# Reading a Helical Groove: A Nanobody on a Tetratricopeptide Repeat

A glutamate sits on an exposed helix face, with an asparagine one turn before it and leucines close by. It offers a binder a negative charge to answer, right beside greasy surface that needs covering. A loop that reaches this spot has to do both jobs.

The target is a tetratricopeptide repeat protein from Candidatus Microthrix sp., possibly one domain of a longer chain. Repeats of this family fold into paired helices that often serve as docking surfaces for other proteins. The binder is a nanobody, a single antibody domain that makes contact mostly through three loops, CDR1 to CDR3.

Every structure and every verdict below is a prediction model's view of the interface, not a laboratory measurement. Whether any of these designs really binds is unknown.

Target sequence: TPDAVRAHSVSLNKIGDVYRAQGDWTQAEAAYQSSLNIRERLAEQLGTPEALRDHSISLNKLSELQDLVEPGS

Starting nanobody: QVQLVESGGGLVQAGGSLRLSCAASGSSVSRMITGWYRQAPGKQRELVATILRGGLTDYADSVKGRFTISRDNAKNTVYLQMNSLKPEDTAVYYCRHFDKRGLIYTSYWGQGTQVTVSS

Predicted starting complex, target first:
């Protein structure tokens, strides 16, 4: 269900946060990438403000991590 | 290799309009998420508008109703139409493309374009 899929994306973001705090940037990125993919699908499917906000959160988490690992900005 | 060129910034009076462009090469904007960000002096960079690969858009509250993000796939360009500009909109504006290959997004920044809104 959409609620179960959303809950999975929340868990993946939390896992990413834990790995980032541990300095495991590879696993942090993998978790954030997975969460972003889920949240993009939900945002396109549902179109709700909540789904769009979730998507923006995951996008920001991924972008912040990529700036640390790939300092091209 | 994705490359981006921003343009369209400049000086404008309050209440005026500008259209920013972010032309991409190396990949199609239709498979990217594109975000427009801005950074005012002494402030952190903030996301102001996003367009998803499927075309849905989202905006920061501070620009809702005034800014419109759009995509032209034929020109491989993403636009930010900025209307009813206020002095607090003064900032360097950056586009960021999130290019998807498989299940992996890799992101790219533009060099930025200055927008200055005078009272």
């Amino acid at each position: 269900t959409p609620d179960a899929v959303r809950a999975h994306s929340v868990s993946l973001n939390k896992i990413g946060d834990v790995y980032r705090a541990q300095g495991d940037w590879t696993q942090a990125e993998a978790a954030y990438q997975s969460s972003l993919n889920i949240r993009e699908r939900l945002a396109e499917q549902l179109g709700t403000p909540e789904a769009l906000r979730d998507h923006s959160i995951s996008l920001n988490k991924l972008s912040e991590l990529q700036d640390l690992v790939e300092p091209g900005s | 290799q994705v490359q981006l060129v921003e343009s369209g910034g400049g000086l404008v009076q309050a209440g005026g309009s500008l259209r920013l462009s972010c032309a991409a090469s190396g990949s199609s904007v239709s498979r990217m998420i594109t975000g427009w960000y801005r950074q005012a002096p002494g402030k952190q960079r903030e996301l102001v508008a996003t367009i998803l690969r499927g075309g849905l858009t989202d905006y920061a509250d501070s620009v809702k109703g005034r800014f419109t993000i759009s995509r032209d796939n034929a020109k491989n360009t993403v636009y930010l139409q900025m209307n009813s500009l206020k002095p607090e909109d003064t900032a360097v504006y950056y586009c960021r493309h999130f290019d998807k290959r498989g299940l992996i997004y890799t992101s790219y920044w533009g060099q930025g374009t200055q927008v200055t809104v005078s009272s």

Numbers simply count along each chain as shown, not along an antibody numbering scheme. The glutamate is the target's E40, and the asparagine is N37. In the starting model, the binder's R53 and K100 both form salt bridges with E40, and Y105 hydrogen-bonds to it. Nearby, the binder's I33 and F98 lie against the target's L59, and R96 pairs with the target's D67. Each mutant below changes the running best, which is the starting design at first.

## The edge around L52 and S56

The first mutant carries D to W at position 58, in CDR2. D58 lies against the target's L52, an awkward match of a charged side chain with a greasy one.

Predicted affinity is higher, and this mutant becomes the running best. W58 covers the target's L52 and reaches S56 as well, where the framework residue L47 now also makes contact. K100 loses its salt bridge with E40 in this model. The likely gain is that a broad aromatic ring suits a leucine better than a charged aspartate does.

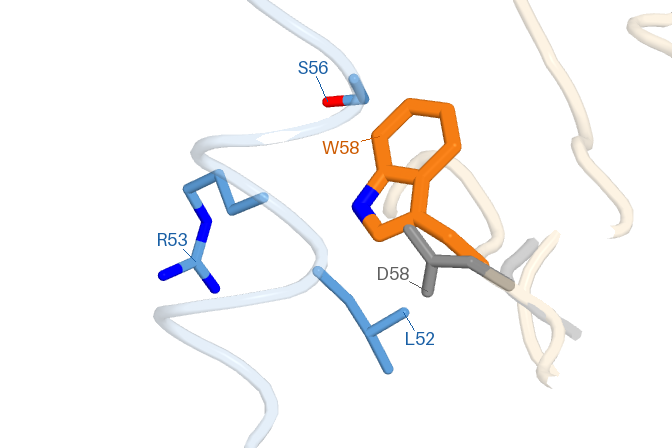
D58W, with the old side chain in gray, the new one in orange, and the target's L52, R53 and S56 in blue. Throughout, dashed lines are the polar contacts of just the one model drawn; the discussion ignores those that don't recur across predictions.

## The helix face from Q33 to E40, and its neighbors

The next mutation is Y to S at position 105, in CDR3. Y105 is busy: its backbone hydrogen-bonds to the target's Q33 and Q66, while its side chain lies against L36 and hydrogen-bonds to E40.

The mutant is inferior by the score, so the running best stays. S105 keeps only a hydrogen bond to Q33. K100 recovers its salt bridge with E40, but that doesn't rescue the score. Serine is probably too small to cover L36.

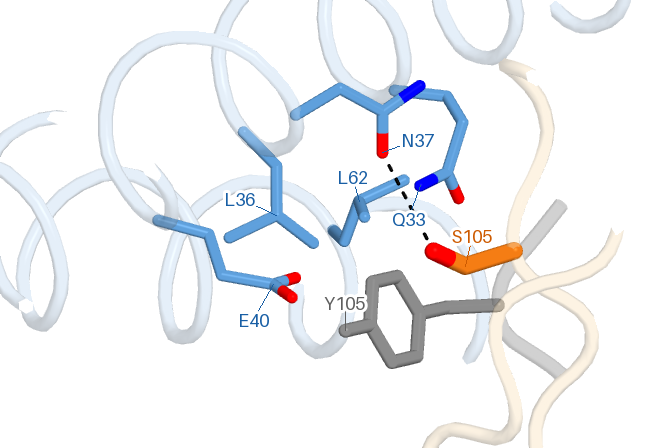
Y105S beside the target's Q33, L36, N37, E40 and L62.

Another mutant combines T to N at position 50, F to R at position 98 and L to T at position 103. T50 makes only slight contact with the target's L59, F98 lies against L59 and S63, and L103 holds N37 through a backbone hydrogen bond.

Predicted affinity is far lower, and the running best is unchanged. The model gives no placement of this mutant that can be trusted, so there are no new contacts to read. Arginine would set a charge against L59, a plausible problem, but the three mutations can't be separated here.

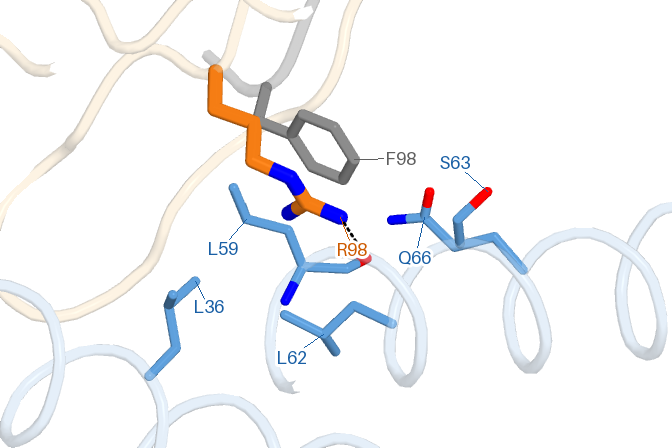
F98R, one of this mutant's three mutations, near the target's L36, L59, L62, S63 and Q66.

Next come L to E at position 52, T to W at position 57 and R to Y at position 96, all together. The binder's L52 rests on the target's L52 and H55, and T57 grazes that same target leucine. R96 contacts S63, hydrogen-bonds to both its side chain and its backbone, and forms a salt bridge with D67.

By the score this mutant is much inferior, and it is not carried forward. Again the model settles on no reliable pose. E52 would put a charge where leucine meets leucine, which may hurt, though the blame can't be assigned among the three.

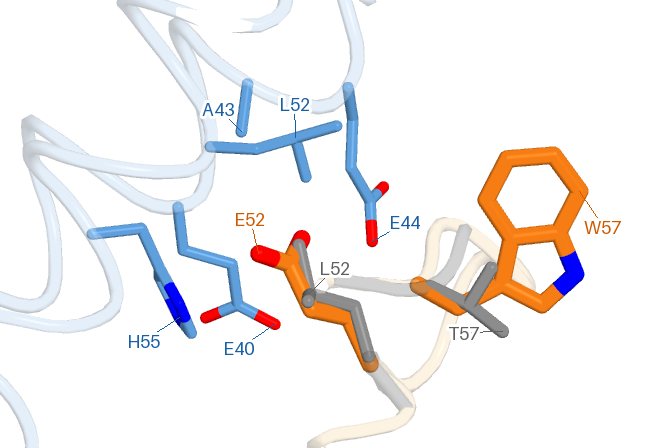
L52E and T57W laid onto the earlier design's pose, near the target's E40, A43, E44, L52 and H55.

Position 105 returns, now with Y to W. The tyrosine's role is as before: backbone hydrogen bonds to Q33 and Q66, contact with L36, and a hydrogen bond to E40.

The score barely distinguishes this mutant from the running best, which stays in place. W105 keeps both backbone hydrogen bonds and still covers L36. It now lies against E40 rather than hydrogen-bonding to it, and forms a hydrogen bond with N37 instead. Tryptophan is, like tyrosine, a large aromatic that can also hydrogen-bond, which probably explains the even result.

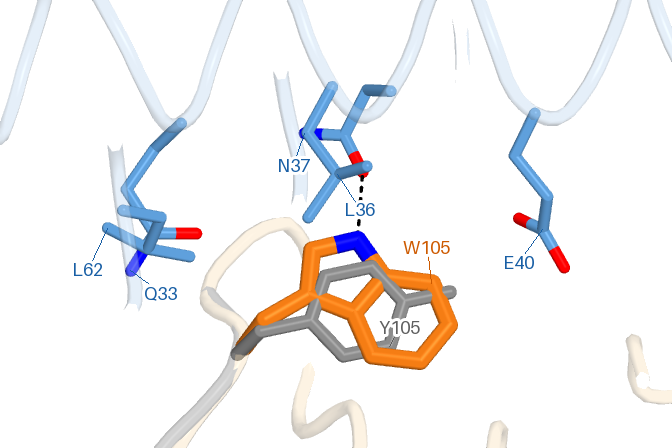
Y105W beside the target's Q33, L36, N37, E40 and L62.

The following mutation is L to Y at position 103. L103 contributes a backbone hydrogen bond to the target's N37.

Predicted affinity is about the same, and the running best is kept. Y103 retains that backbone hydrogen bond and adds side-chain contact with N37, while K100 regains its salt bridge with E40. The key bond comes from the backbone, so it likely depends little on which of these two side chains is present.

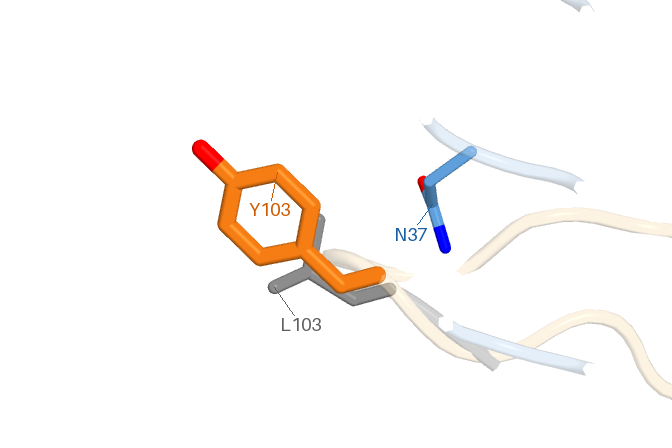
L103Y at the target's N37.

## The leucine floor around L59

This mutant joins L to D at position 52, F to L at position 98 and L to I at position 103. In the running best, the binder's L52 rests on the target's L52 and H55, F98 lies against L59 and S63, and L103 makes its backbone hydrogen bond to N37.

Predicted affinity falls a long way, and the running best stands. No pose comes out with confidence. D52 would, like E52 earlier, bring a charge to a leucine contact, but this mutant alone doesn't show which mutation matters.

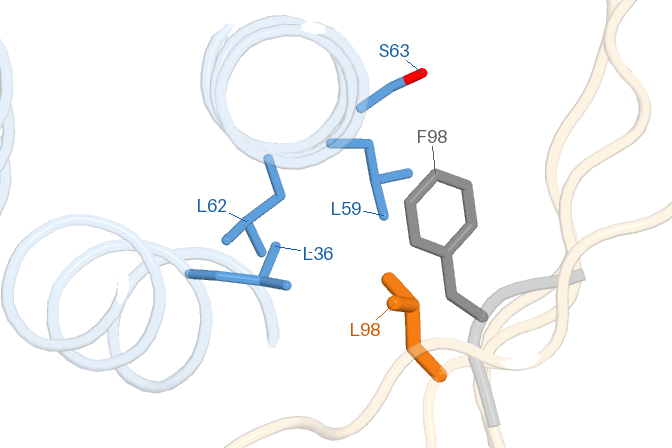
F98L, one of this mutant's three mutations, near the target's L36, L59, L62 and S63.

Position 105 is changed once more, from Y to T. The tyrosine's ring covers L36 and its side chain hydrogen-bonds to E40, with the backbone bonded to Q33 and Q66.

The mutant is inferior by the score and is set aside. T105 keeps both backbone hydrogen bonds and touches L36 and L62, but the hydrogen bond to E40 is gone. Elsewhere, I33 shifts from L59 to E40, and S107 loses a backbone hydrogen bond to Q66. The smaller side chain probably fills less of the space that the tyrosine ring occupies.

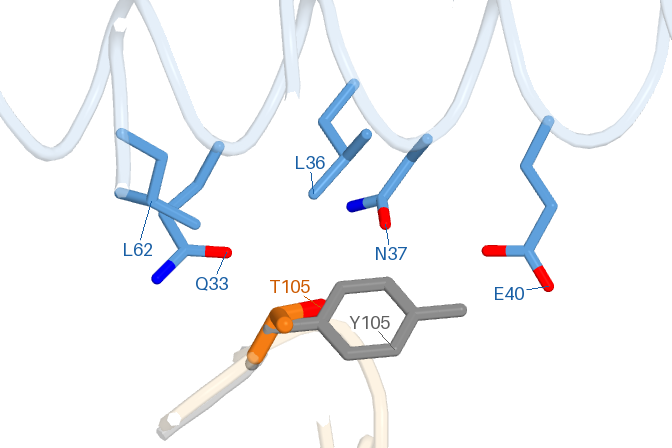
Y105T beside the target's Q33, L36, N37, E40 and L62.

Now T to L at position 50, in CDR2. T50 only just reaches the target's L59.

Predicted affinity is lower, so the running best remains. L50 does make fuller contact with L59, and L56 gains contact with E44, while L47 lets go of N60. On paper, a leucine meeting a leucine looks favorable; these contacts don't explain the drop.

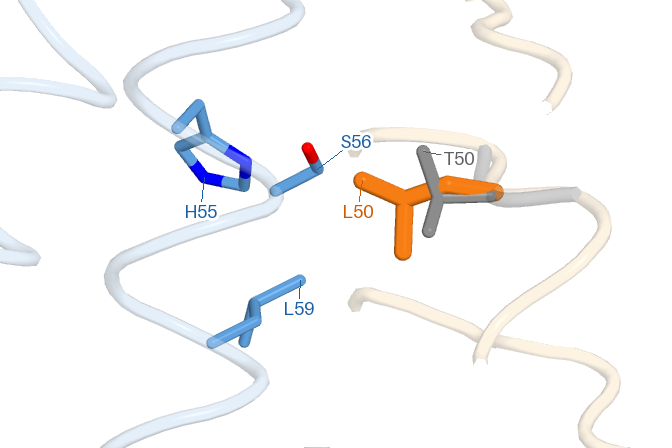
T50L near the target's H55, S56 and L59.

The next mutant carries F to L at position 98 by itself. F98 lies against the target's L59 and S63.

It is superior by the score and becomes the running best. L98 keeps L59 and gives up S63. Around it, I33 reaches E40, R45 forms a salt bridge with D67, and R96 trades its own salt bridge with D67 and hydrogen bond to S63 for one to the backbone of L59. A compact, greasy side chain may simply suit L59 better, though the contacts are too mixed to prove it. The result also casts light on the earlier triple mutant: F98L alone doesn't cause that collapse, so L52D, L103I or the combination must be involved.

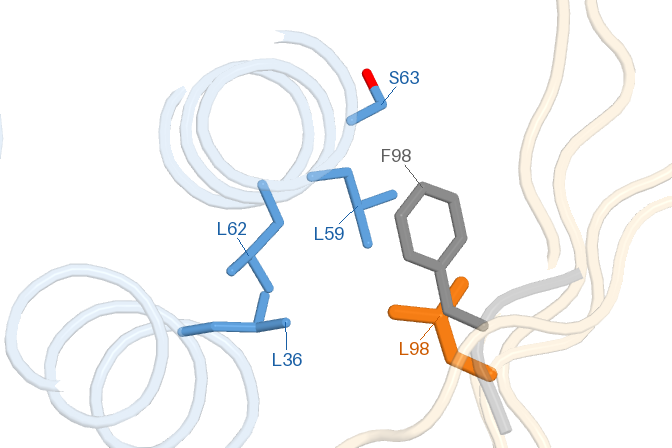
F98L on its own, near the target's L36, L59, L62 and S63.

## The turn by E44, and back to N37

At position 56, in CDR2, the mutation is L to E. L56 makes light contact with the target's A43, E44, G47 and L52.

Predicted affinity is lower, and the running best doesn't change. E56 still brushes A43 and L52 but no longer touches E44 or G47. A negative charge is probably unwelcome so close to the target's own E44.

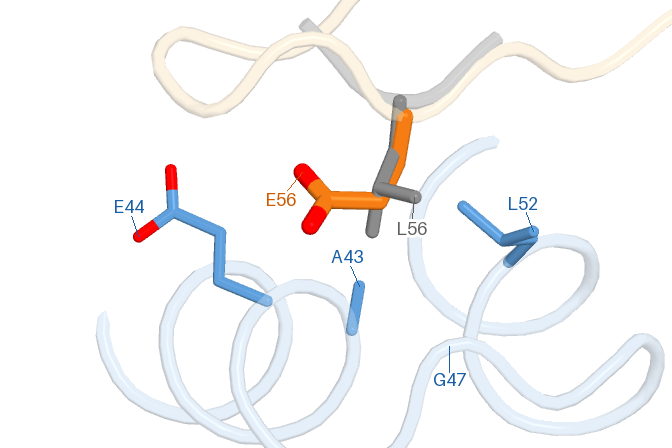
L56E near the target's A43, E44, G47 and L52.

L to Y at position 103 comes back, this time on the new running best. L103 still provides its backbone hydrogen bond to N37.

Once more the score shows no real difference, and the running best stays. Y103 holds the backbone bond and lies against N37, as it did before. The repeat supports the same inference: this position tolerates a large aromatic because its main bond is made by the backbone.

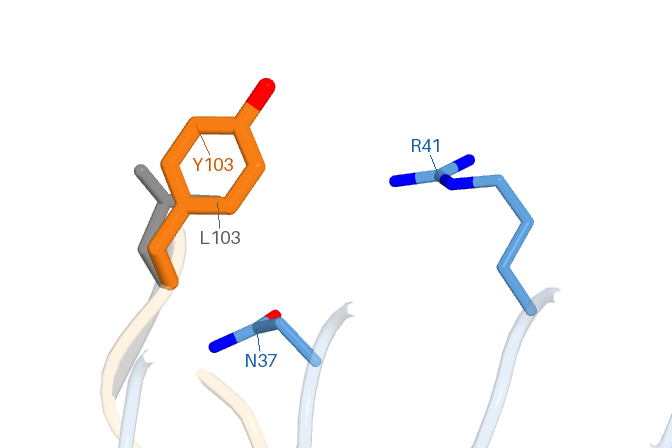
L103Y near the target's N37 and R41.

A further triple mutant has L to A at position 52, L to I at position 103 and Y to R at position 105. The binder's L52 touches the target's E44, L52 and H55. L103 bonds to N37 through its backbone. Y105 bonds to Q33 through its backbone, lies along Q33, L36, N37 and E40, and hydrogen-bonds to E40.

This one is far inferior by the score and goes no further. The model offers no dependable pose. Alanine would leave much of the leucine's contact area empty, and that may contribute, but nothing here isolates it from the other two mutations.

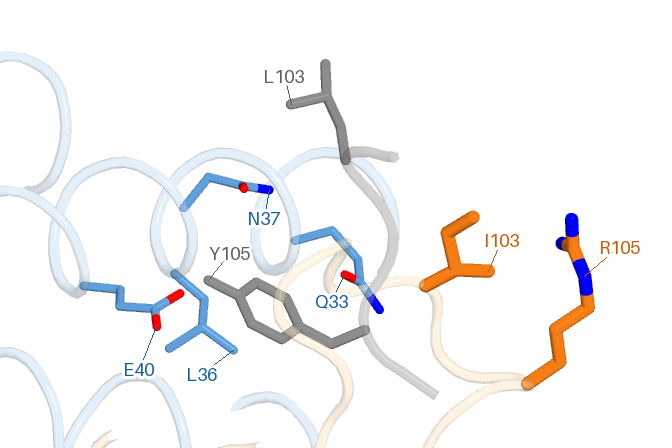
Y105R and L103I laid onto the earlier design's pose, near the target's Q33, L36, N37 and E40.

Next is K to Q at position 100. K100 hydrogen-bonds to N37 and sits near E40, with which it forms a salt bridge in some of the models.

Predicted affinity is lower, and the running best holds. Q100 only skims N37 and E40. L103 loses its backbone hydrogen bond to N37, and I33 loses L59. Glutamine is polar but uncharged, so it likely gives up the attraction that lysine offers E40.

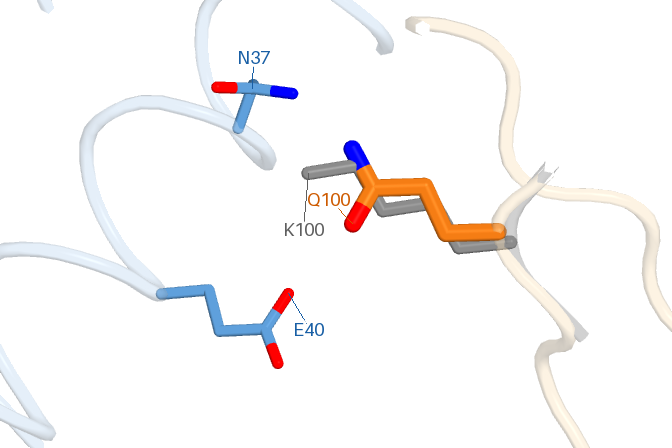
K100Q near the target's N37 and E40.

## From N37 across to S63 and Q66

This mutant combines R to I at position 96, L to Y at position 103 and Y to W at position 105. R96 lies against S63 and hydrogen-bonds to the backbone of L59. L103 makes its backbone bond to N37, and Y105 spans Q33 to E40 as described above.

Predicted affinity is higher, and all three mutations are carried forward in a new running best. I96 makes only slight contact with S63. Y103 keeps the backbone bond to N37. W105 bonds to Q33 and Q66 through its backbone, covers L36 and E40, and hydrogen-bonds to N37. S107 gains contact with S63 and a backbone bond to Q66, and R45 forms a salt bridge with E64. L103Y and Y105W each made little difference alone, so the gain may come from R96I or from the combination; no mutant separates the two.

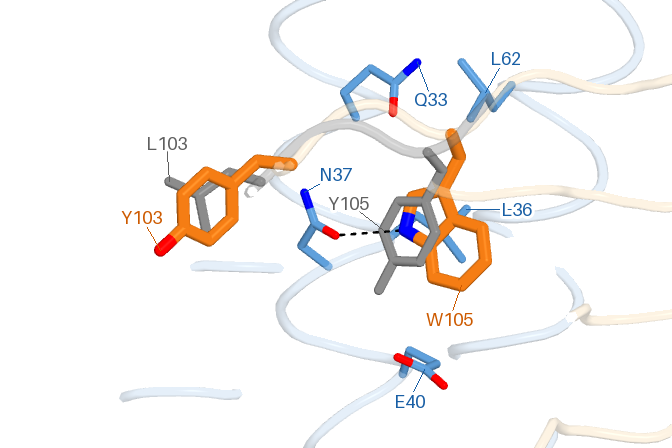
Y105W and L103Y, two of this mutant's three mutations, near the target's Q33, L36, N37, E40 and L62.

The following mutant has G to E at position 54, W to N at position 58 and S to L at position 107. G54 gives a backbone hydrogen bond to E44, and W58 covers the target's L52 and S56. S107 touches S63 and bonds to Q66 through both backbone and side chain.

By the score it is far inferior, so the running best is retained. Here the model does show contacts. E54 lies against E44 without the backbone bond, N58 keeps L52 and hydrogen-bonds to S56, and L107 keeps its backbone bond to Q66 but not the side-chain one. R45 also loses its salt bridge with E64. Two negative charges side by side at E44 are a likely cost, but the share owed to each mutation is unknown.

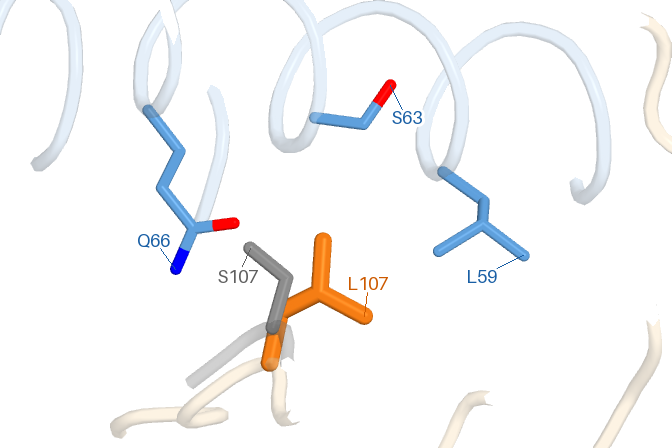
S107L, one of this mutant's three mutations, near the target's L59, S63 and Q66.

## The CDR2 rim

At position 57, the mutation is T to R. T57 does little more than graze the target's L52.

Predicted affinity is essentially unchanged, and the running best stays as it is. R57 still only grazes L52, while Y37 picks up contact with N60. The new charge finds no partner on the target, which fits the flat result.

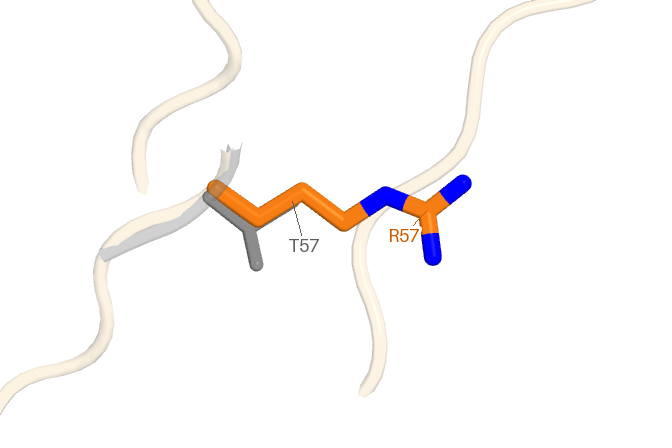
T57R at the rim of the interface, where no target residue is close enough to be drawn.

Position 56 is changed again, from L to V. L56 rests against the target's L52.

The mutant is inferior by the score, and the running best is kept. V56 still meets L52, but the binder's own L52 moves off that target leucine toward A43, and I33 loses L59. Valine is greasy too, but smaller, so it probably fills this spot less well.

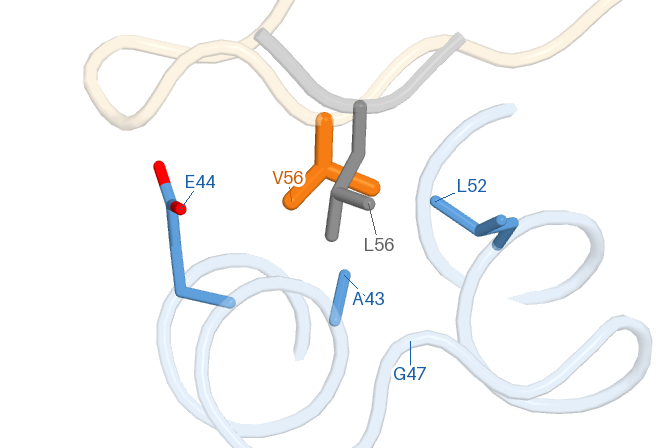
L56V near the target's A43, E44, G47 and L52.

## The best design

The best design overall is therefore the one carrying D58W, F98L, R96I, L103Y and Y105W. Its predicted affinity is far higher than that of the starting nanobody, and the model is confident in its interface.

Final nanobody: QVQLVESGGGLVQAGGSLRLSCAASGSSVSRMITGWYRQAPGKQRELVATILRGGLTWYADSVKGRFTISRDNAKNTVYLQMNSLKPEDTAVYYCIHLDKRGYIWTSYWGQGTQVTVSS

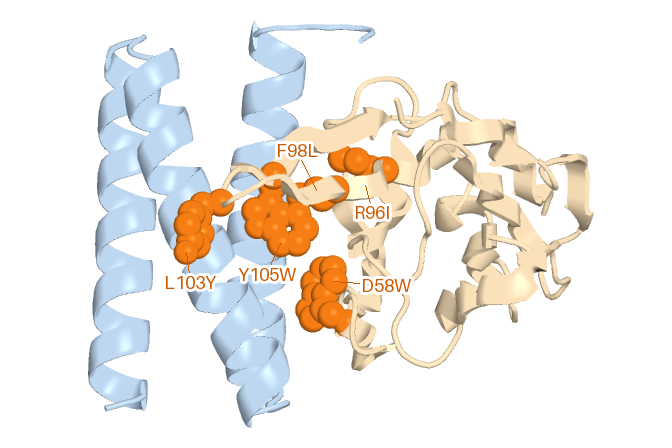
The whole final complex, with the target in pale blue, the binder in pale orange, and the side chains that differ from the start as orange spheres.

## What this target wants from a binder

The predictions favor a binder that covers leucines and answers acids, each in its own place. Along the helix face, position 105 should be a large aromatic that can also hydrogen-bond. Tyrosine and tryptophan score alike, while serine and threonine fall short; arginine was seen only in a failed combination. Lysine at position 100 is preferred to glutamine beside N37 and E40. Position 103 accepts leucine or tyrosine, provided that its backbone keeps hold of N37.

Over the target's L52, tryptophan at position 58 is preferred to aspartate, and leucine at position 56 to either glutamate or valine. The binder's own L52 looks worth keeping: glutamate, aspartate and alanine there all appear in mutants that collapse, though always with other mutations. At L59, leucine at position 98 is preferred to phenylalanine, while filling position 50 with leucine doesn't help.

The acids reward positive charge that can reach them. In the final model R53 pairs with E40, and R45 with E64 and D67. Not every such charge is essential, since R96 gives way to isoleucine in an improved mutant, and R57 finds no partner at all. The thing to avoid is negative charge near E44: glutamate at position 56 lowers the score, and glutamate at position 54 belongs to a mutant that does far worse. G54 and S107 are best left alone until each is tested singly.